User: What surface does this minibinder cover on its target, an SIS domain-containing protein from unclassified Ensifer?

Target sequence: MREARHDLDLETLRRVVELLARARRIDVYGYGGSGFLAGETQHRLASLGVASVAYSDPTLQMVSAPRLTAEDVFFVLSFSGRTSYLISNMEIAKKAGARIVSISPGGSVVASLADENINLNAYRASTHPLIVPTGRAPMYVMLDVLFALLARKCEEGA

Starting binder: MSYEEFLRAHSDLVDVIFDRFGRDEDSLEIAVDFAQDLLDIINNAENDDELERGLDALERKVERRA

Backbone model:
Amino acid sequence: MREARHDLDLETLRRVVELLARARRIDVYGYGGSGFLAGETQHRLASLGVASVAYSDPTLQMVSAPRLTAEDVFFVLSFSGRTSYLISNMEIAKKAGARIVSISPGGSVVASLADENINLNAYRASTHPLIVPTGRAPMYVMLDVLFALLARKCEEGA
Amino acid sequence: MSYEEFLRAHSDLVDVIFDRFGRDEDSLEIAVDFAQDLLDIINNAENDDELERGLDALERKVERRA
């Protein structure tokens, strides 16, 4: 038997939506070696008319991060909250003045560096045979919730 | 339920939840509570049958709340 902690906080979601909706540009950096989540997130941002770029290459992120400004958002997706390349690029973006939004485990290093963090439940995904990789499912749900809210926000501005 | 079917099912359910409850400030907390129920189902299901039943039950709960 397993229990999940509450990960979704409406006030945090509202603040994140406001940051994303007002951003001049959103750089998206994904967890792990695939960058698939970052690319999917960028595609969804683009469909809402939000300027965005997804990075799966830490070297390209290192080139982009110092050029960000206070009008920009550095958007981080991290399952572990401890990836050293990611943390380094977050510090560069923060020094450049960018706002940092993350989805990462509460209490992680990534979460501590972010201006706003949506808590990804820290407990590990089960070895559930159908949900593979199981650790990704909560991230997909959180992104779906976030984009449902963001889409409504963008419609209000139209 | 395959991985792809699972991804589609949860995305459709989130869309329904926020279409019905996400536009009204008074019901927004209801939408977020249903989304948390979805997370709980995903995190606690021990097999495909529990997951499918949980998703079906949540969908019916959302439909009745309208």
């Amino acid at each position: 038997m397993r229990e999940a902690r509450h990960d979704l906080d409406l006030e945090t979601l509202r603040r994140v939506v406001e940051l994303l909706a007002r951003a001049r540009r959103i750089d998206v950096y994904g967890y792990g070696g695939s960058g698939f989540l970052a690319g999917e997130t960028q595609h969804r941002l683009a469909s809402l008319g939000v300027a965005s770029v997804a990075y799966s290459d830490p070297t390209l992120q290192m080139v982009s991060a110092p050029r960000l400004t206070a009008e920009d958002v550095f958007f981080v997706l991290s399952f572990s909250g401890r990836t050293s390349y990611l943390i380094s690029n977050m510090e560069i973006a923060k020094k450049a003045g960018a706002r940092i939004v993350s989805i990462s485990p509460g209490g992680s290093v990534v979460a501590s560096l972010a201006d706003e963090n949506i808590n990804l439940n820290a407990y590990r995904a089960s070895t559930h045979p159908l949900i593979v990789p199981t650790g990704r499912a909560p991230m997909y749900v959180m992104l779906d919730v976030l984009f449902a809210l963001l889409a409504r926000k963008c419609e209000e501005g139209a | 339920m395959s991985y792809e079917e699972f991804l589609r099912a949860h995305s459709d359910l989130v869309d329904v939840i926020f279409d019905r409850f996400g536009r009204d400030e008074d019901s927004l907390e209801i939408a977020v509570d249903f989304a948390q129920d979805l997370l709980d189902i995903i995190n606690n299901a021990e097999n495909d049958d529990e997951l499918e039943r949980g998703l079906d039950a949540l969908e019916r709960k959302v439909e009745r709340r309208a």

Expert: It covers a largely hydrophobic helical face, from target A137 to L149, and the N-terminal stretch around L8 and L10, with charged residues along the edges. All structures and outcomes here are computed predictions, untested by experiment. Each round edits the parent, the best binder so far.

User: What do V14R and R23Y do?

Expert: They are expected to reduce affinity sharply, leaving no reliable pose. Binder V14, in helix 1, rests against target D144 and V145, where arginine may be too bulky. Tyrosine also cannot keep loop residue R23's salt bridge to target E155.

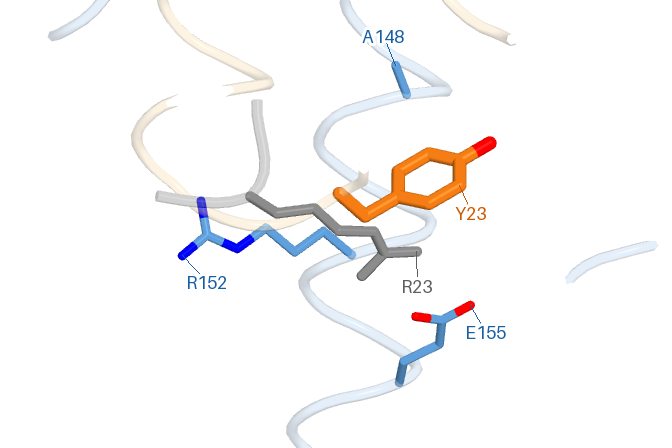
R23Y near target A148, R152 and E155, with the old side chain gray, the new one orange and target residues blue. Each close-up shows one of several predicted models, with close polar atoms joined by dashes; some don't hold up in repeat predictions, and the text doesn't count them.

User: And F18Q with D40F?

Expert: Expect a large reduction in affinity, with no dependable complex. Binder F18 covers target V145, A148 and L149, a greasy patch that probably suits glutamine poorly. Binder D40 only grazes target A4, but its edit cannot be cleared.

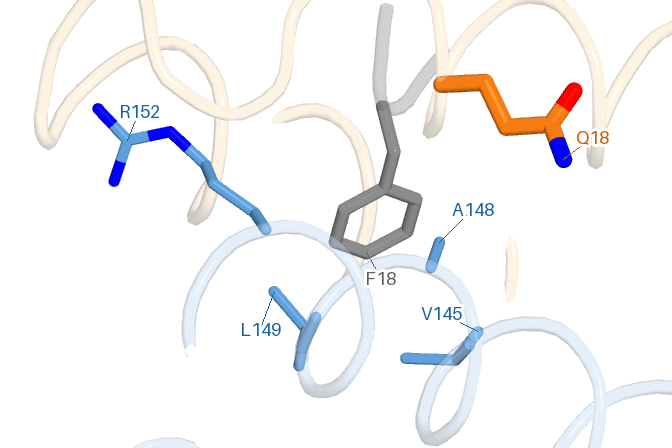
F18Q beside target V145, A148, L149 and R152.

User: What about Y3F, F6I, Q36F and N44P?

Expert: Affinity is expected to fall steeply, and the pose becomes uncertain. Binder Y3 and F6 touch target V132 and A137. In helix 2, phenylalanine cannot reproduce Q36's side-chain hydrogen bonding to the backbone of target D7 and L8, and proline may distort the helix end.

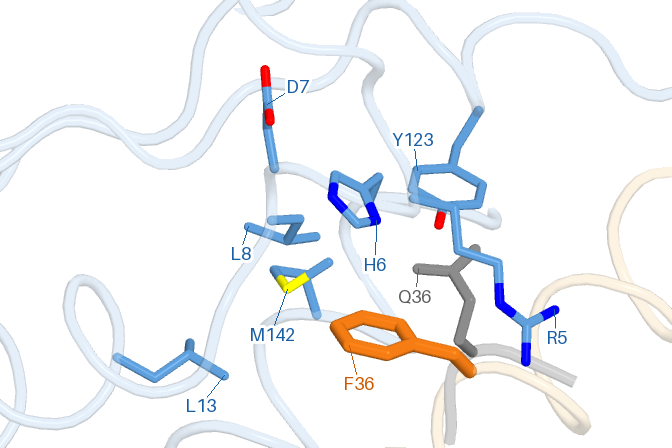
Q36F among target H6, D7, L8 and Y123.

User: How do V32Q and L38V fare?

Expert: This pair is expected to reduce affinity greatly, with no clear placement. Binder V32 meets target L8, and binder L38 meets target V141. Making one polar and shortening the other plausibly weakens helix 2's hydrophobic face.

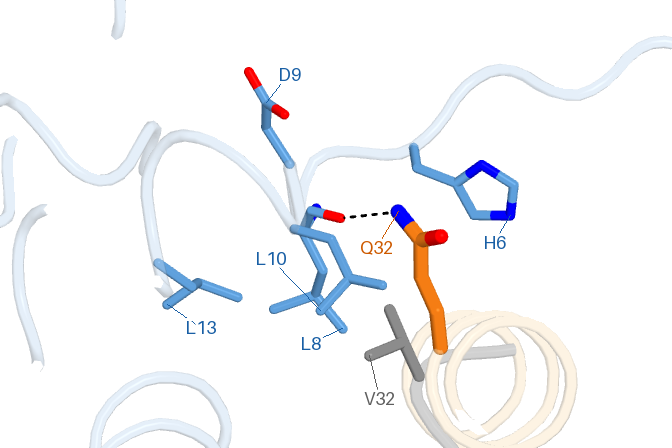
V32Q near target L8, L10 and L13.

User: And V14E with L51M?

Expert: A large loss of affinity is expected, without a trustworthy pose. Glutamate would put a negative charge beside target D144, while binder L51, in helix 3, hardly reaches the target. Both charged replacements suggest that position 14 prefers something small and nonpolar, though neither comes alone.

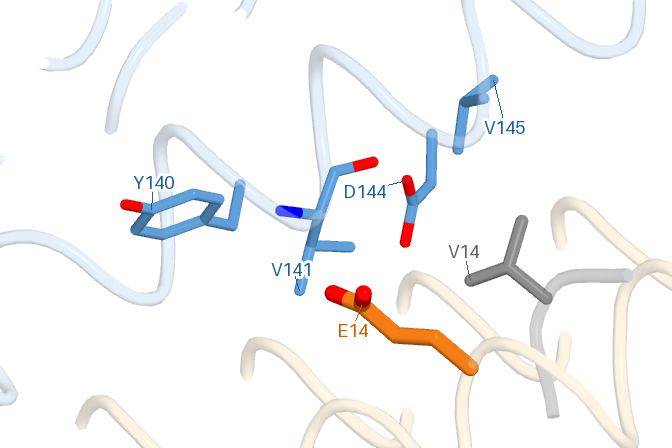
V14E beside target V141, D144 and V145.

User: What follows from R23D, Q36V, D40L and D48L?

Expert: Together they are expected to reduce affinity, and the binder's position is unresolved. Aspartate at 23 could repel target E155, and valine lacks the amide binder Q36 offers the target backbone. Binder D40 and D48 make only glancing contact.

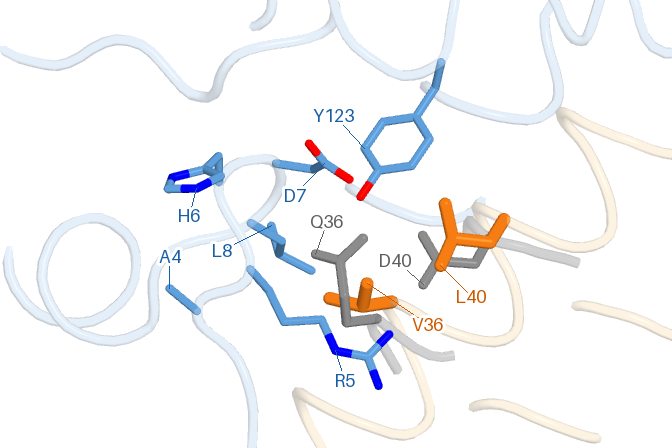
Q36V and D40L near target A4, H6, D7 and L8.

User: What does E29Q do?

Expert: It is expected to enhance affinity, and joins the parent. Binder E29, in helix 2, only brushes target L10, whereas glutamine settles against it. A neutral amide is probably easier than a carboxylate to place beside leucine.

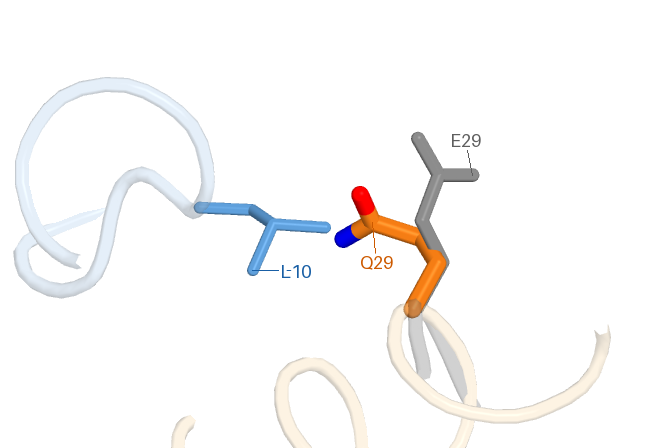
E29Q beside target L10.

User: And E25S with N43D?

Expert: Lower affinity is expected. Serine loses binder E25's salt bridge to target R14, a plausible cause. Position 43 touches the target only lightly before and after, although its new charge may also matter.

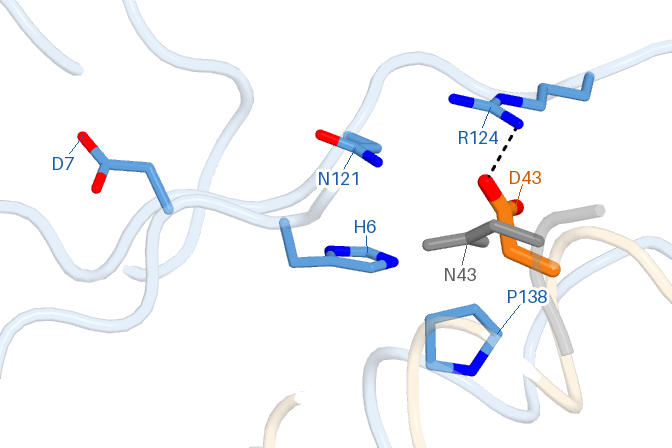
N43D near target H6, D7, N121 and R124.

User: How about F6R, F18M, Q29L and N44Q?

Expert: The set is expected to reduce affinity severely, and no convincing pose emerges. It removes the binder's aromatic rings from target A137 and the V145 patch, and replaces the glutamine against target L10. Binder N44 is peripheral in this parent. No single culprit is identifiable.

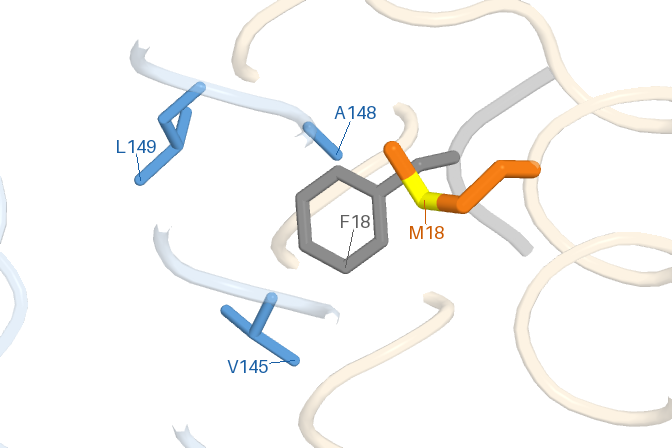
F18M beside target V145, A148 and L149.

User: And Y3F, L38Q, E46D and L51Q?

Expert: Affinity is expected to drop greatly, with the pose in doubt. Binder Y3, against target P133, loses its hydroxyl, and L38, against target V141, turns polar. Binder E46 and L51 have little or no target contact, so any effect there may involve the binder's fold.

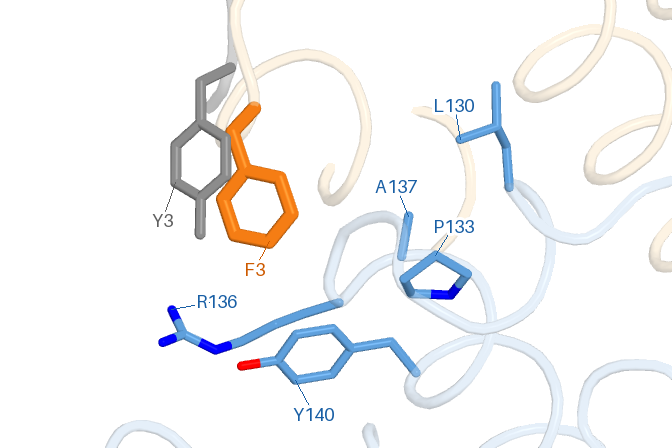
Y3F near target P133, R136, A137 and Y140.

User: What does Q36H do alone?

Expert: It is expected to reduce affinity. Histidine lies against target R5, D7 and L8 and hydrogen-bonds to D7, but glutamine's bonding to the L8 backbone disappears, as does binder Y3's contact with target P133. That backbone bond may matter more than added packing.

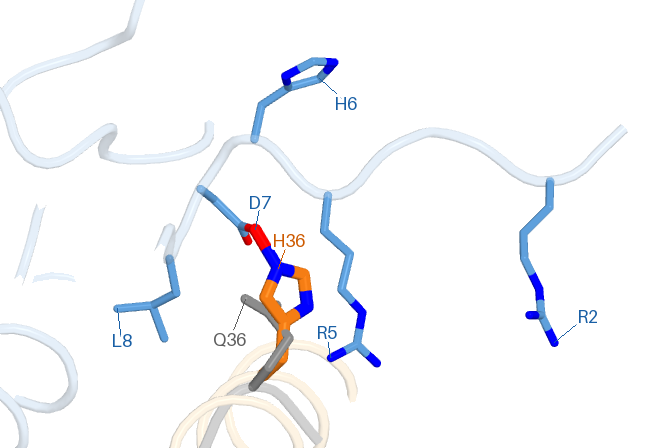
Q36H beside target R5, D7 and L8.

User: And F6L?

Expert: Affinity is expected to stay about the same, so the parent keeps F6. The ring rests on target A137, whereas leucine merely skims target I131, suggesting that this contact contributes little here.

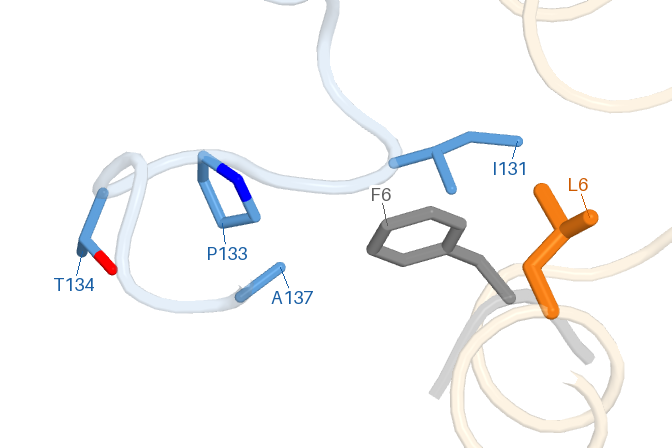
F6L near target I131, P133, T134 and A137.

User: What about D37E?

Expert: No real change in affinity is expected, and the parent stands. Neither acid, in helix 2, holds a steady target contact. Binder V32 picks up target L13, without evident benefit.

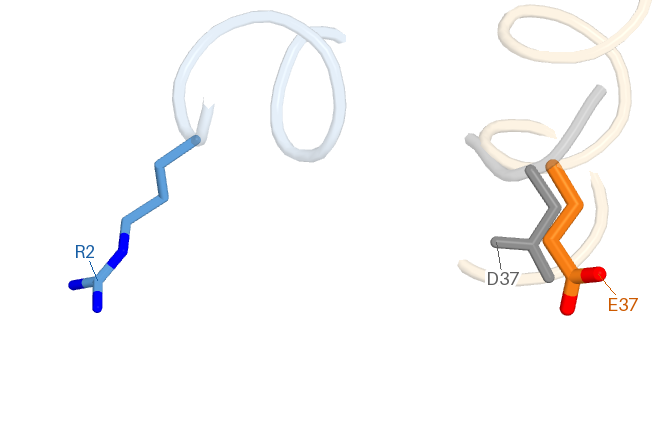
D37E near target R2.

User: How do S11R, L28E, Q36N and D48N fare?

Expert: They are expected to enhance affinity, and all are carried forward. Where serine barely reaches, binder R11 forms salt bridges with target E40 and D144, despite nearby target R44. Binder E28 keeps leucine's contact with target L10, gives up L149, and pairs with R14 and R152, while binder E25 loses its bridge. Binder N36 retains the bond to the target L8 backbone, and N48 gains target L130. Charge pairing plausibly helps, but no edit is isolated.

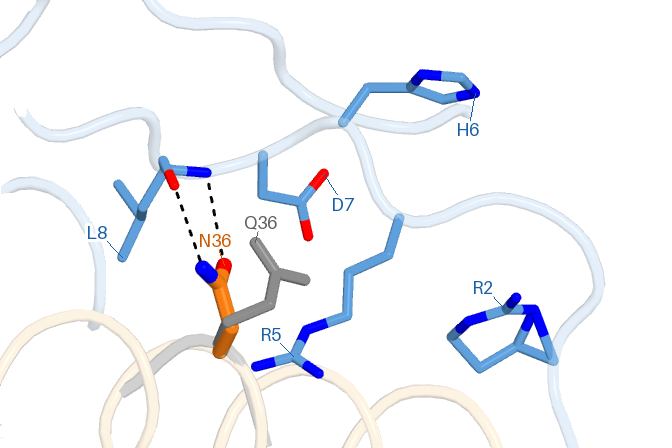
Q36N beside target H6, D7 and L8.

User: And F21P?

Expert: This edit is expected to reduce affinity. Neither residue steadily touches the target, yet binder Y3, R11 and V32 lose packing on target V132, D144 and L13, respectively. Proline may disturb the end of helix 1 and shift the interface indirectly.

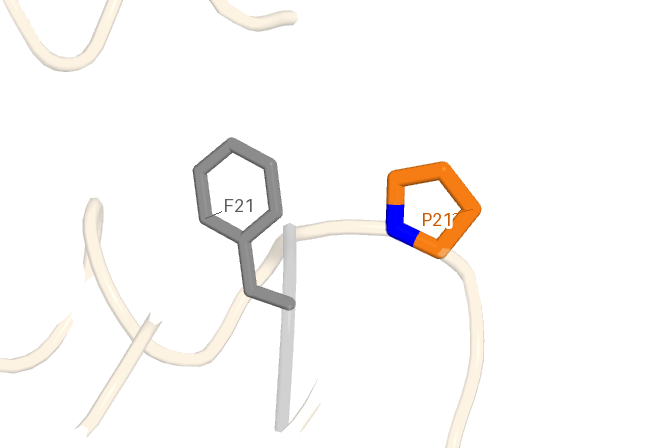
F21P, with the old binder laid onto the new pose and no target residue close enough to draw.

User: What about H10A with D37E?

Expert: A large enhancement of affinity is expected, and both enter the parent. Alanine gives up binder H10's packing on target V141 and D144 and its hydrogen bond to D144. The pose shifts: binder Y3, L7 and R11 gain target T134, A137 and Y140, respectively, while contacts with V132, Y123 and L130 go. Binder E37 still has no steady partner. Since D37E alone is neutral in an earlier parent, H10A is the likelier cause, perhaps by letting helix 1 seat better.

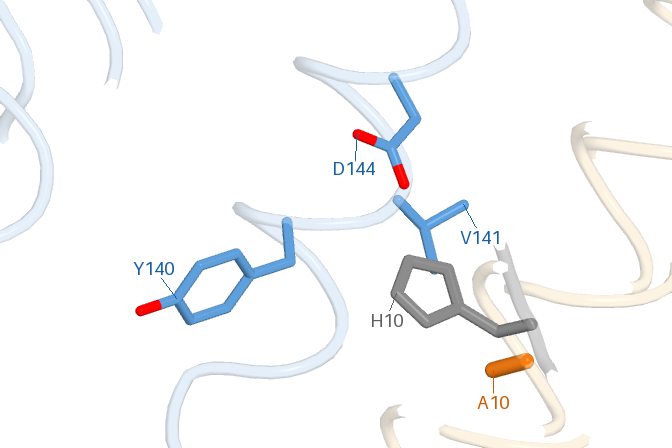
H10A beside target Y140, V141 and D144.

User: And E28N with V32F?

Expert: Expect a steep reduction in affinity. Asparagine loses binder E28's salt bridges to target R14 and R152. Phenylalanine adds target D9 and L149 to valine's contacts, but binder Q29 leaves target L10 and R11 leaves target Y140. Lost charge pairing, crowding or both could be responsible.

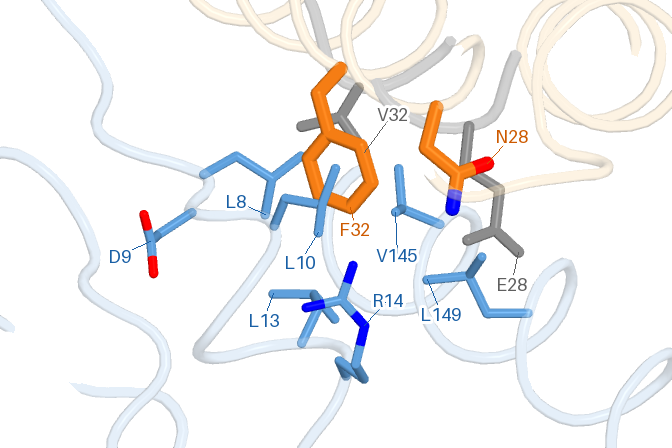
V32F and E28N near target L8, L10, L13, R14 and L149.

User: Which design is best overall?

Expert: The one carrying H10A, S11R, L28E, E29Q, Q36N, D37E and D48N. Its interface is confidently modelled, and its expected affinity is far above the start's.

Final binder: MSYEEFLRAARDLVDVIFDRFGRDEDSEQIAVDFANELLDIINNAENNDELERGLDALERKVERRA

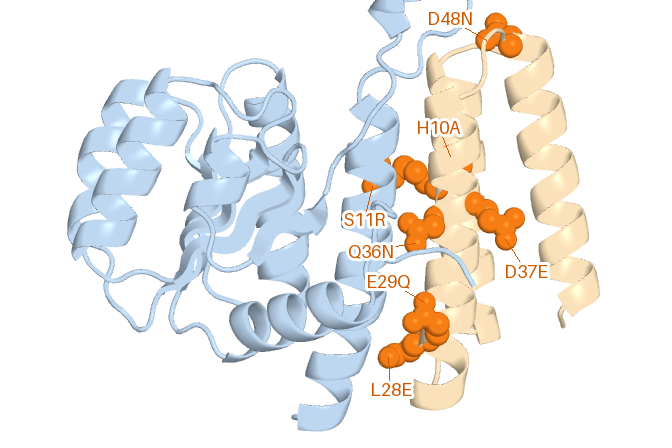
The final complex, with the target pale blue, the binder pale orange and side chains that differ from the start as orange spheres.

User: What does this target want from a binder?

Expert: The predictions favor a hydrophobic center: binder V14 and F18 over the target V145 patch, V32 against target L8, L10 and L13, and L38 and L39 on target V141. Around it, they favor arginine at binder 11 for target E40 and D144, and glutamate at 28 for target R14 and R152. Neutral amides suit binder 29, beside target L10, and 36, facing the L8 backbone. Small alanine appears to suit position 10, while 6 tolerates leucine and 37 either acid.

They disfavor proline at binder 21 and histidine at 36. On the weaker evidence of combined edits, they also argue against charge at 14, polar residues at 18, 32 or 38, a bulky ring at 32, and removing the acid that pairs with target R14.